The target is the SUKH-4 immunity protein from Streptomyces.

Target sequence: MIAPVTAELLRGVFPAEQIARTPLDRQSAILGHTASRAFLADIGIPVAEGVLFEIRDDLADGLTPLLSHRPAADFSEYEGAPADFGHWIHLGKAVYSDIALDGTTGIVYDINDEVRAIQPMHTDLSSMVYGMWLLEKRRADYAPQGLNEMLPVEETERIADEIQAELSGIDPLPFAGPGWWEGVVADIAGGMW

Starting nanobody, numbered sequentially along the chain: QVQLQESGGGLVQPGGSLRLSCAASGDISSFKAVGWYRQSPGKQRELVATIRSDGATQHVYSVKGRFTISRENAKNAWYLQMNSLKPEDTGVYYCHAKRDMWESSWGQGTQVTVSS

Co-folded model of the target and the binder:
């Protein structure tokens, strides 16, 4: 796992009841990636309301194959679609995209119906969860409550740059090209959060 | 829920100008930010420019000096003046309004085509 995510780190920003774990005995054989299996069992994924990542609320019950969520034919004209979705796991949604885990490689993918493209989003689950933690940790900085708490544009630009620099320092995939994270930090910089 | 409607798109030659308008069905004075996004064929929707309730503006680097966003709260409208248009500016332009972290509204989009 590429990112330094621990249960203690997550409890700093997410209530423990909002972190979903999938016990090893409930994990499907479609997930063969050993480190991802351990991460889901020991650390888990935040399922908190009001975050950009709308992770499946049934993770504690088991893993949902992507093909149980959507048929492979849906992706026949998608840029970057793999030849075989047989080991892919649906994790949830993130704004414009379905989020899926490749159960063989442990890579997390962005499935974007708006542009009909599938592309790597995170090297592994630890990187994805680190990104979720980072957005929540910084939420008061980029999305203060009420209009009377607006930040100067220079400050929202600085905060966006800091988020991008921190995540890019851990995982090169989120910002390797045009993608979901590029859109998120652009919205933060523009005060559209 | 505020409804948004874009207008002013069209076909224009490189170097030309267009002015996009977004009309909102309700009061926009309480919105933190309003703005414009665009989507080119085969690419995801990207932010172009924002204007905040305090009047501050931001434009993405590729349009700085060419595009200008403005806002008329009294008319529940905002605008994108697009000058020195390039073929790479071609796309569907959407207006977007953000009331707070959890609530936002999108327009249906207006096509802008820059070609000779």

All structures and binding effects described here were computed, not measured.

The first variant put arginine in place of Gln58 in the nanobody's CDR2. The starting design had no reliable pose, so the glutamine had no known partners. Predicted binding stayed about the same, the pose remained uncertain, and the starting design stayed the incumbent, the best so far.

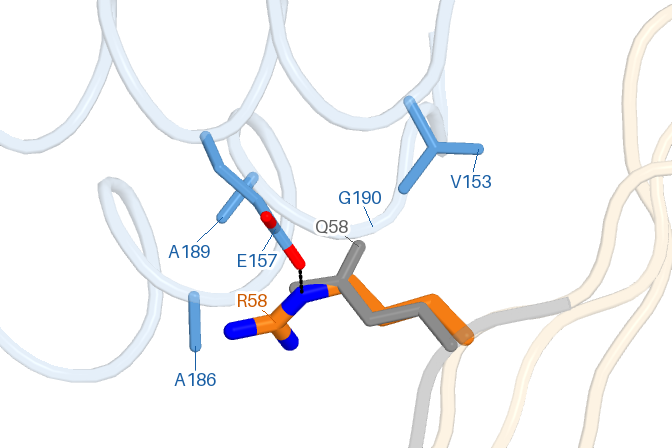
Arginine in place of Gln58, with the old side chain gray, the new one orange, and target residues including Val153 and Glu157 blue. Throughout, dashed lines are the polar contacts of just the one model drawn; only those that persist from model to model count as bonds in the text.

Arginine in place of Thr50, another CDR2 residue without established contacts, was predicted to weaken binding. No dependable pose emerged to explain why.

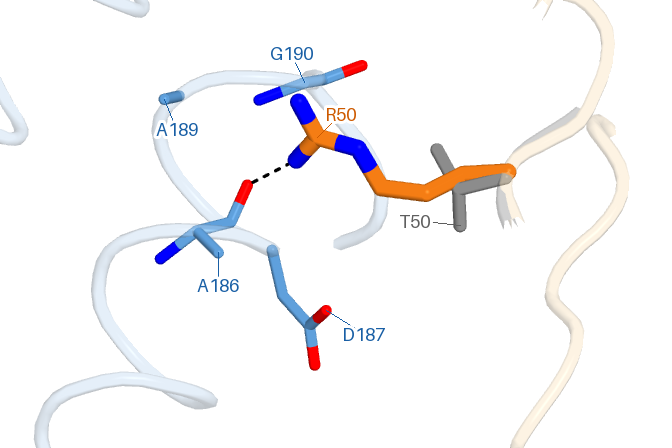
Arginine in place of Thr50 near the target's Asp187 and Gly190, with the old binder laid onto the new pose.

Next came asparagine in place of both Asp54 and Gln58, whose partners were likewise unknown. The pair was predicted to destabilize the complex. The pose stayed unresolved, and neither replacement could be singled out.

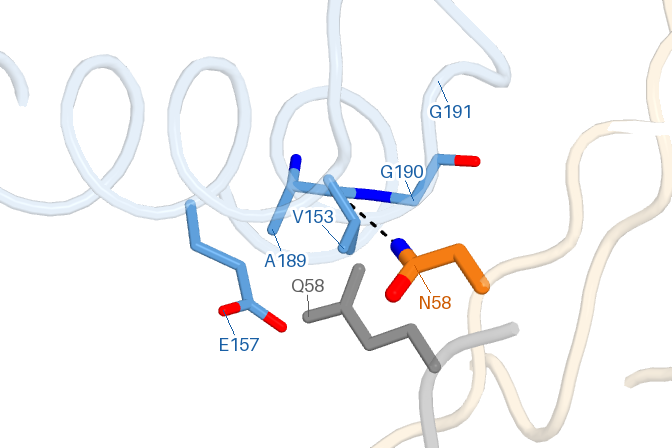
Asparagine in place of Gln58, with the target's Val153, Glu157 and Ala189.

Lysine in place of Gly35 in CDR1 was combined with phenylalanine in place of Lys98 in CDR3, again with no contacts to go on. The computation indicated diminished binding, and left the pose too uncertain to suggest a cause.

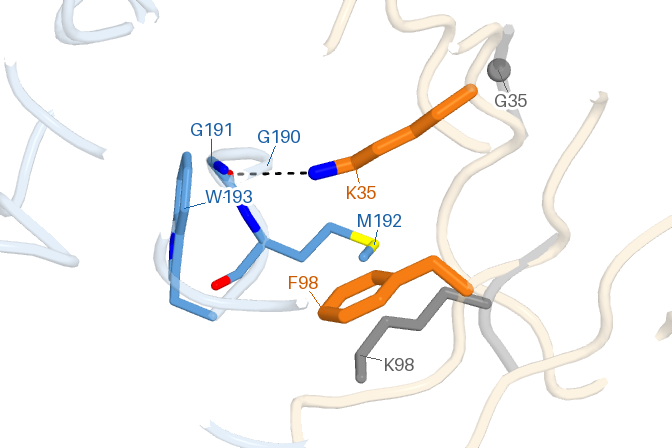
Phenylalanine in place of Lys98 and lysine in place of Gly35 near the target's Met192 and Trp193, with the old binder laid onto the new pose.

Phenylalanine in place of Met101 changed a CDR3 residue that also lacked defined partners. This was predicted to strengthen binding, and the variant became the incumbent. A credible pose appeared, with the ring against the target's Gly50, Val51 and Trp193. A rigid aromatic group probably anchored the loop on this nonpolar patch better than flexible methionine.

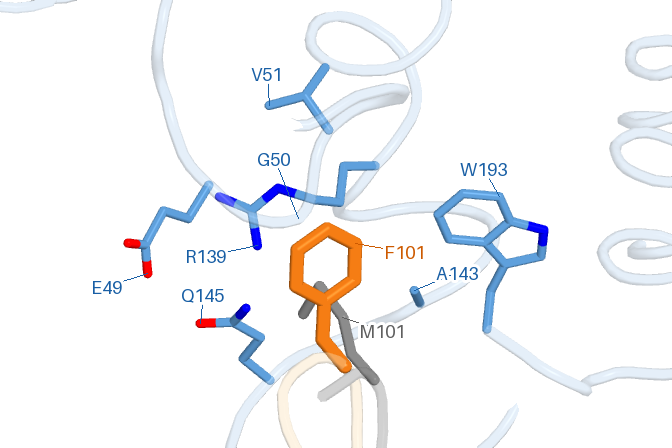
Phenylalanine in place of Met101, with the target's Gly50, Val51 and Trp193.

Arginine in place of Gln58 was then tried on this background. The glutamine lay against the target's Val153 and Glu157, hydrogen bonding to Glu157 and the backbone of Ala189 and Gly190. Binding was predicted to weaken, and the pose became unreliable. In these surroundings, the longer side chain may have been unable to reproduce those bonds.

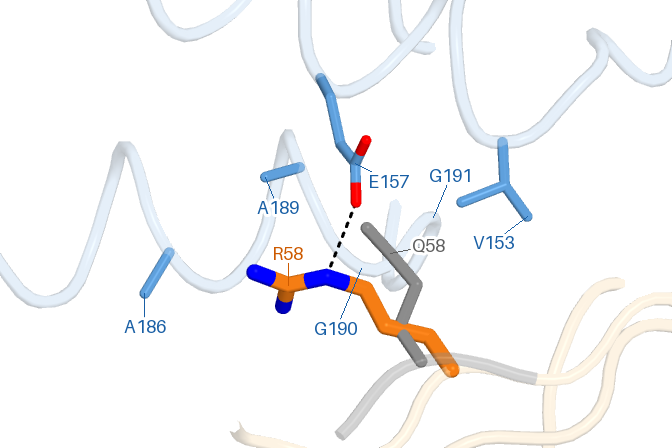
Arginine in place of Gln58, with the target's Val153, Glu157, Ala189 and Gly190.

Another variant had tyrosine in place of Ala56, which grazed the target's Val153, and aspartate in place of Phe101, which rested on the target's Gly50, Val51 and Trp193. Together they were predicted to destabilize the complex greatly, leaving no trustworthy pose. A charge on that nonpolar patch would plausibly be costly, though the tyrosine may have contributed.

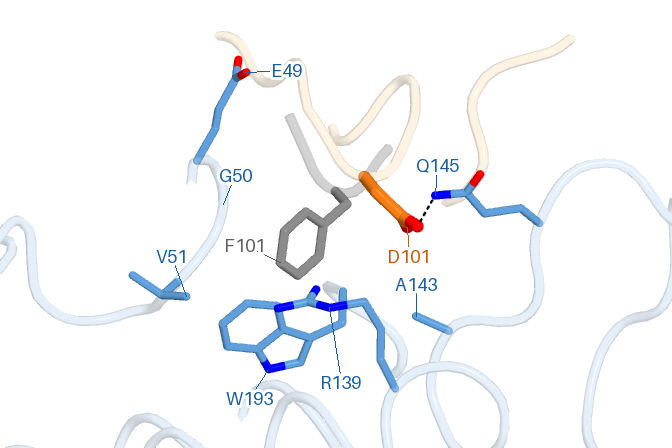
Aspartate in place of Phe101, with the target's Gly50, Val51 and Trp193.

Serine in place of Ala33, glutamate in place of Arg52 and valine in place of Ala56 came together. On the target, Ala33 touched Met192, Ala56 brushed Val153, and Arg52 lay along Met150 and Val153 while hydrogen bonding to the Leu151 backbone. Predicted binding diminished sharply, and no clear pose survived. Glutamate cannot donate arginine's hydrogen bond, which was one possible cause among the changes.

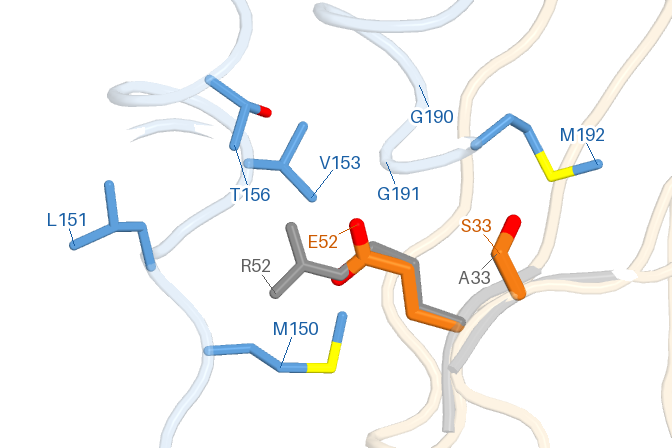
Glutamate in place of Arg52 and serine in place of Ala33 near the target's Met150, Leu151 and Met192, laid onto the earlier pose.

Glycine in place of Ser104 altered a CDR3 position with no consistent target contact. It was predicted to boost binding and was carried forward. The glycine made no steady contact either, but the nanobody's Lys98 gained a salt bridge to the target's Asp187, and its Trp102 settled against the target's Val51. Glycine's backbone freedom may have let the loop seat better.

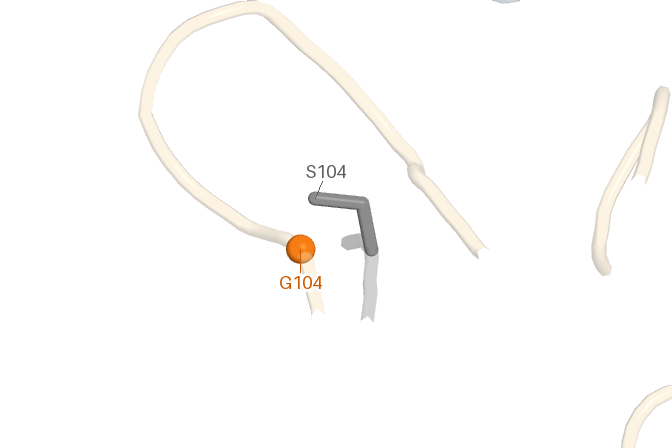
Glycine in place of Ser104, with no target residue close enough to be drawn.

Asparagine in place of Lys32 was paired with valine in place of Thr50. The lysine touched the target's Leu147 and hydrogen bonded to its Pro144 backbone; the threonine touched the target's Gly190 and Met192 and bonded to the Gly190 backbone. A large weakening of binding was predicted. Asparagine bonded to the target's Trp193 backbone instead, valine kept only the packing, and the nanobody's Arg45 lost a hydrogen bond to the target's Tyr96. The new bond apparently could not offset the losses.

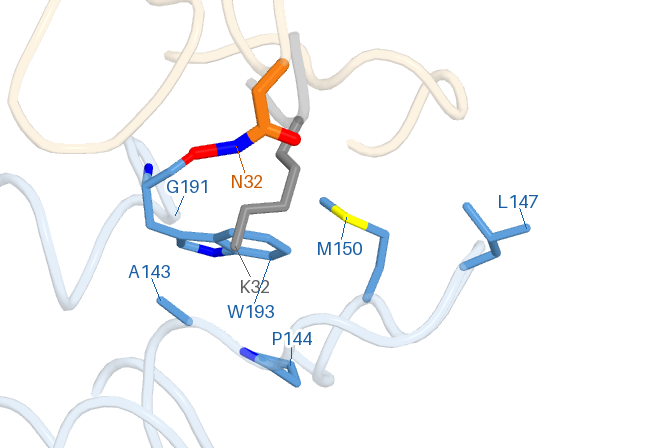
Asparagine in place of Lys32, with the target's Pro144, Leu147 and Trp193.

Valine in place of Thr50 was then tested alone, removing the hydroxyl beside the target's Gly190 and Met192. It was predicted to diminish binding, though less severely than the pair. Packing persisted, but the bond to Gly190 and the nanobody's Arg45 bond both vanished. The hydroxyl seemed useful in this arrangement, and the asparagine had probably added to the pair's cost.

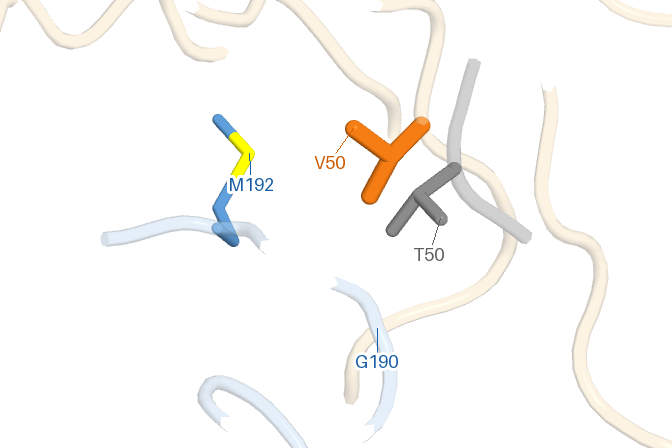
Valine in place of Thr50, with the target's Gly190 and Met192.

Proline in place of Ser53 changed a CDR2 residue that only skimmed the target's Leu147 and Met150. The complex was predicted to be destabilized. Proline packed more fully against both, but the nanobody's Lys98 lost its salt bridge to the target's Asp187. Stiffening the loop may have shifted the binder, trading a valuable contact for a lesser one.

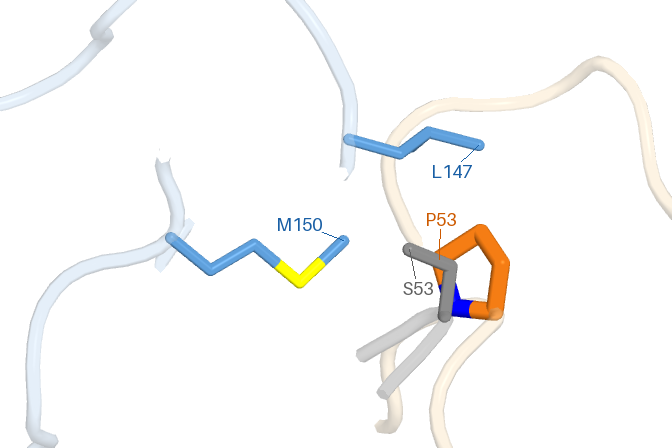
Proline in place of Ser53, with the target's Leu147 and Met150.

Serine in place of Arg52 accompanied leucine in place of Phe101. The arginine still held the target's Met150, Leu151 and Val153, while the ring now sat against the target's Leu52, Leu135 and Trp193. This variant was predicted to weaken binding substantially and had no dependable pose. Shrinking both side chains probably removed too much contact, but their shares could not be separated.

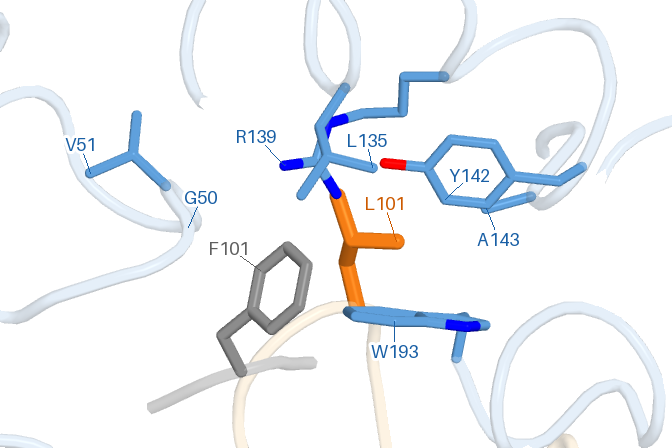
Leucine in place of Phe101 near the target's Leu135 and Trp193, laid onto the earlier pose.

Leucine in place of Arg52 probed those same CDR2 contacts alone. Modelled binding again diminished greatly, and the pose became uncertain. Leucine is nonpolar but lacks arginine's reach and hydrogen bond donors, suggesting that hydrophobic packing was not enough here.

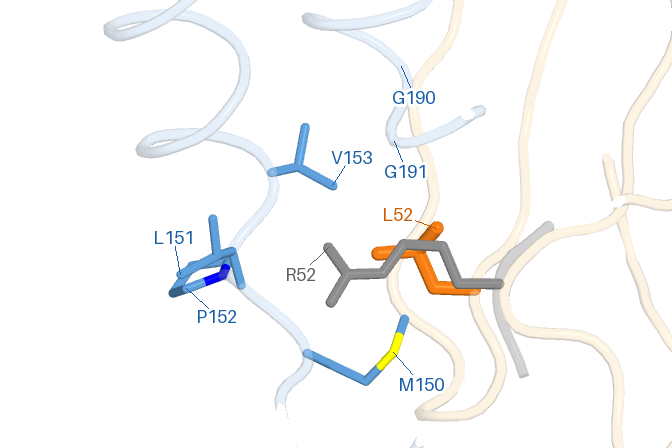
Leucine in place of Arg52, with the target's Met150, Leu151 and Val153.

Glutamine in place of Ser30 and lysine in place of Glu103 changed positions with no lasting target contacts. They were predicted to stabilize the complex, and both joined the incumbent. Glutamine grazed the target's Leu147, and lysine formed a salt bridge with the target's Glu49, although the nanobody's Gln58 lost its bond to the target's Gly190. The charge reversal was a plausible reason, but it was not tested alone.

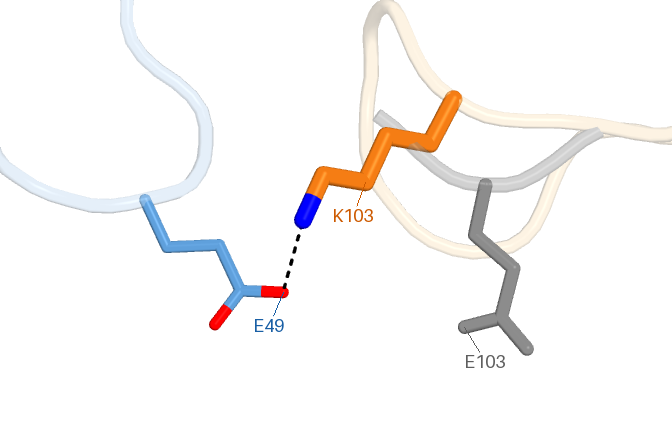
Lysine in place of Glu103, with the target's Glu49.

Asparagine in place of Lys32, valine in place of Thr50 and arginine in place of Gln58 were then combined. On the target, Lys32 engaged Pro144, Gly146, Leu147 and Met150; Thr50 held Gly190 and Met192; and Gln58 touched Val153 and Gly190 while bonding to Glu157 and Ala189. The combination was predicted to strengthen binding and became the incumbent.

Arg58 lay across the target's Met150, Val153 and Gly190, hydrogen bonding to Thr156 and the backbone of Leu151 and Ala189. The nanobody's Arg52 switched from the target's Leu151 backbone to that of Gly191 and Trp193. Val50 packed against the target's Met150 and Met192, and Asn32 brushed its Trp193. This rearrangement apparently outweighed the lost contacts and a new closeness between the nanobody's Asp54 and the target's like-charged Glu149. None of these replacements had helped in earlier variants, so the gain likely depended on their combination or the updated background.

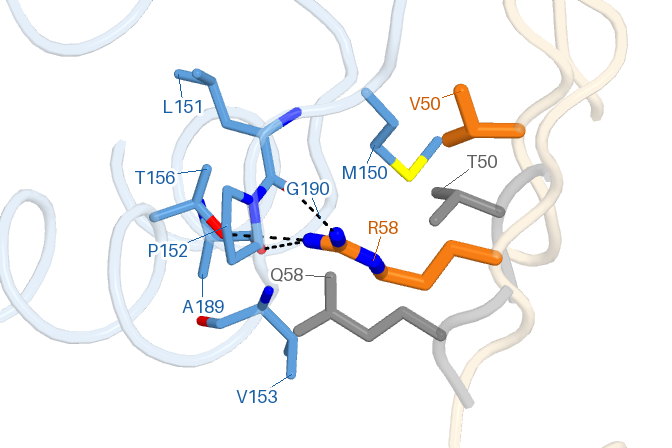
Arginine in place of Gln58 and valine in place of Thr50, with the target's Met150, Leu151, Thr156 and Ala189.

Methionine in place of Val34 changed a CDR1 residue in marginal contact with the target's Met192. A boost in binding was predicted, and it was kept. Methionine's own contact was just as marginal, while the nanobody's Trp102 gave up packing on the target's Glu49 and bonded to its Gly50 backbone. Any benefit was probably indirect.

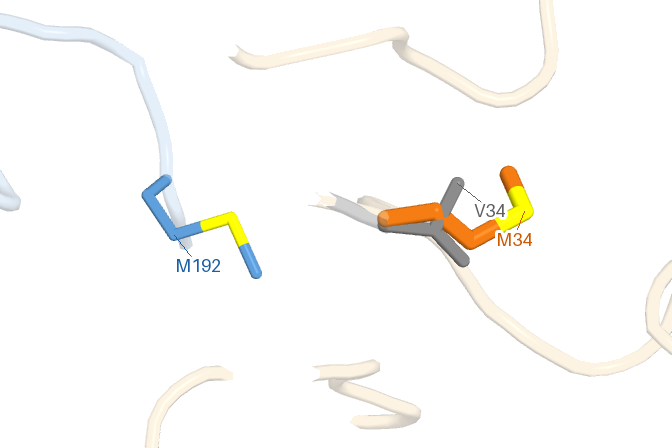
Methionine in place of Val34, with the target's Met192.

Leucine went in place of both Ala33, which pressed against the target's Met192, and Met34, which skimmed it. The pair was predicted to destabilize the complex severely, and no reliable pose remained. Crowding at position 33 was a possible cause, though neither replacement was isolated.

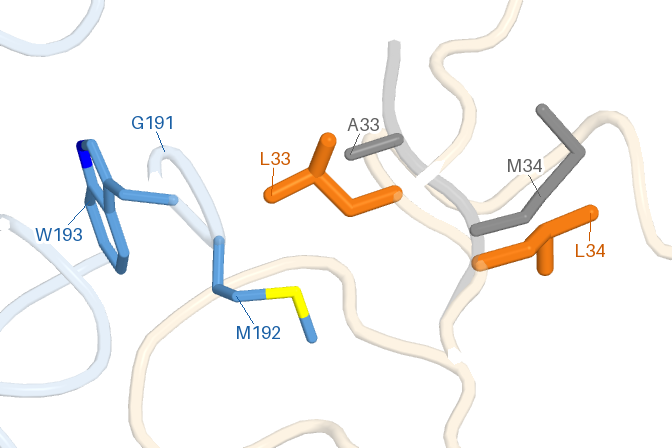
Leucine in place of Ala33 and Met34, with the target's Gly191, Met192 and Trp193.

The best design overall was the variant that introduced Met34, which also carried Gln30, Asn32, Val50, Arg58, Phe101, Lys103 and Gly104. It was predicted to bind far more strongly than the start, with a confidently modelled interface.

Final sequence: QVQLQESGGGLVQPGGSLRLSCAASGDISQFNAMGWYRQSPGKQRELVAVIRSDGATRHVYSVKGRFTISRENAKNAWYLQMNSLKPEDTGVYYCHAKRDFWKGSWGQGTQVTVSS

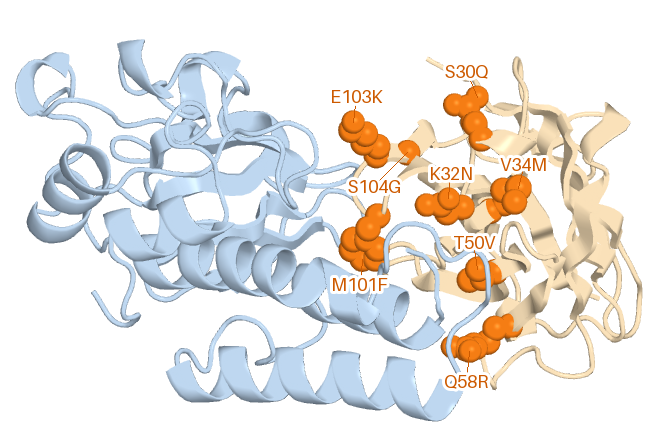
The final complex, with the target pale blue, the binder pale orange and side chains differing from the start as orange spheres.

For this target, the predictions favor a binder that surrounds its C-terminal Met192 and Trp193. Nanobody Ala33, Tyr37, Leu47, Val50 and His96 covered the target's Met192. Aromatic side chains suited CDR3, with Phe101 against the target's Tyr142, Ile188 and Trp193, and Trp102 against its Val51, Leu52 and Leu135, followed by a flexible glycine at 104.

The predictions also favor long hydrogen bond donors in CDR2 facing the target's exposed backbone: arginine at 52, and at 58 in the background containing Asn32 and Val50. Positive charges suited the acidic sites, with nanobody Lys98, Lys103 and Arg45 meeting the target's Asp187, Glu49 and Glu114, respectively.

They argue against shortening the nanobody's Arg52 or placing proline at 53 and, less certainly, against a charged or smaller residue at 101 or added bulk at 33. Positions 32, 50 and 58 are best judged together, since their predicted effects depended on context.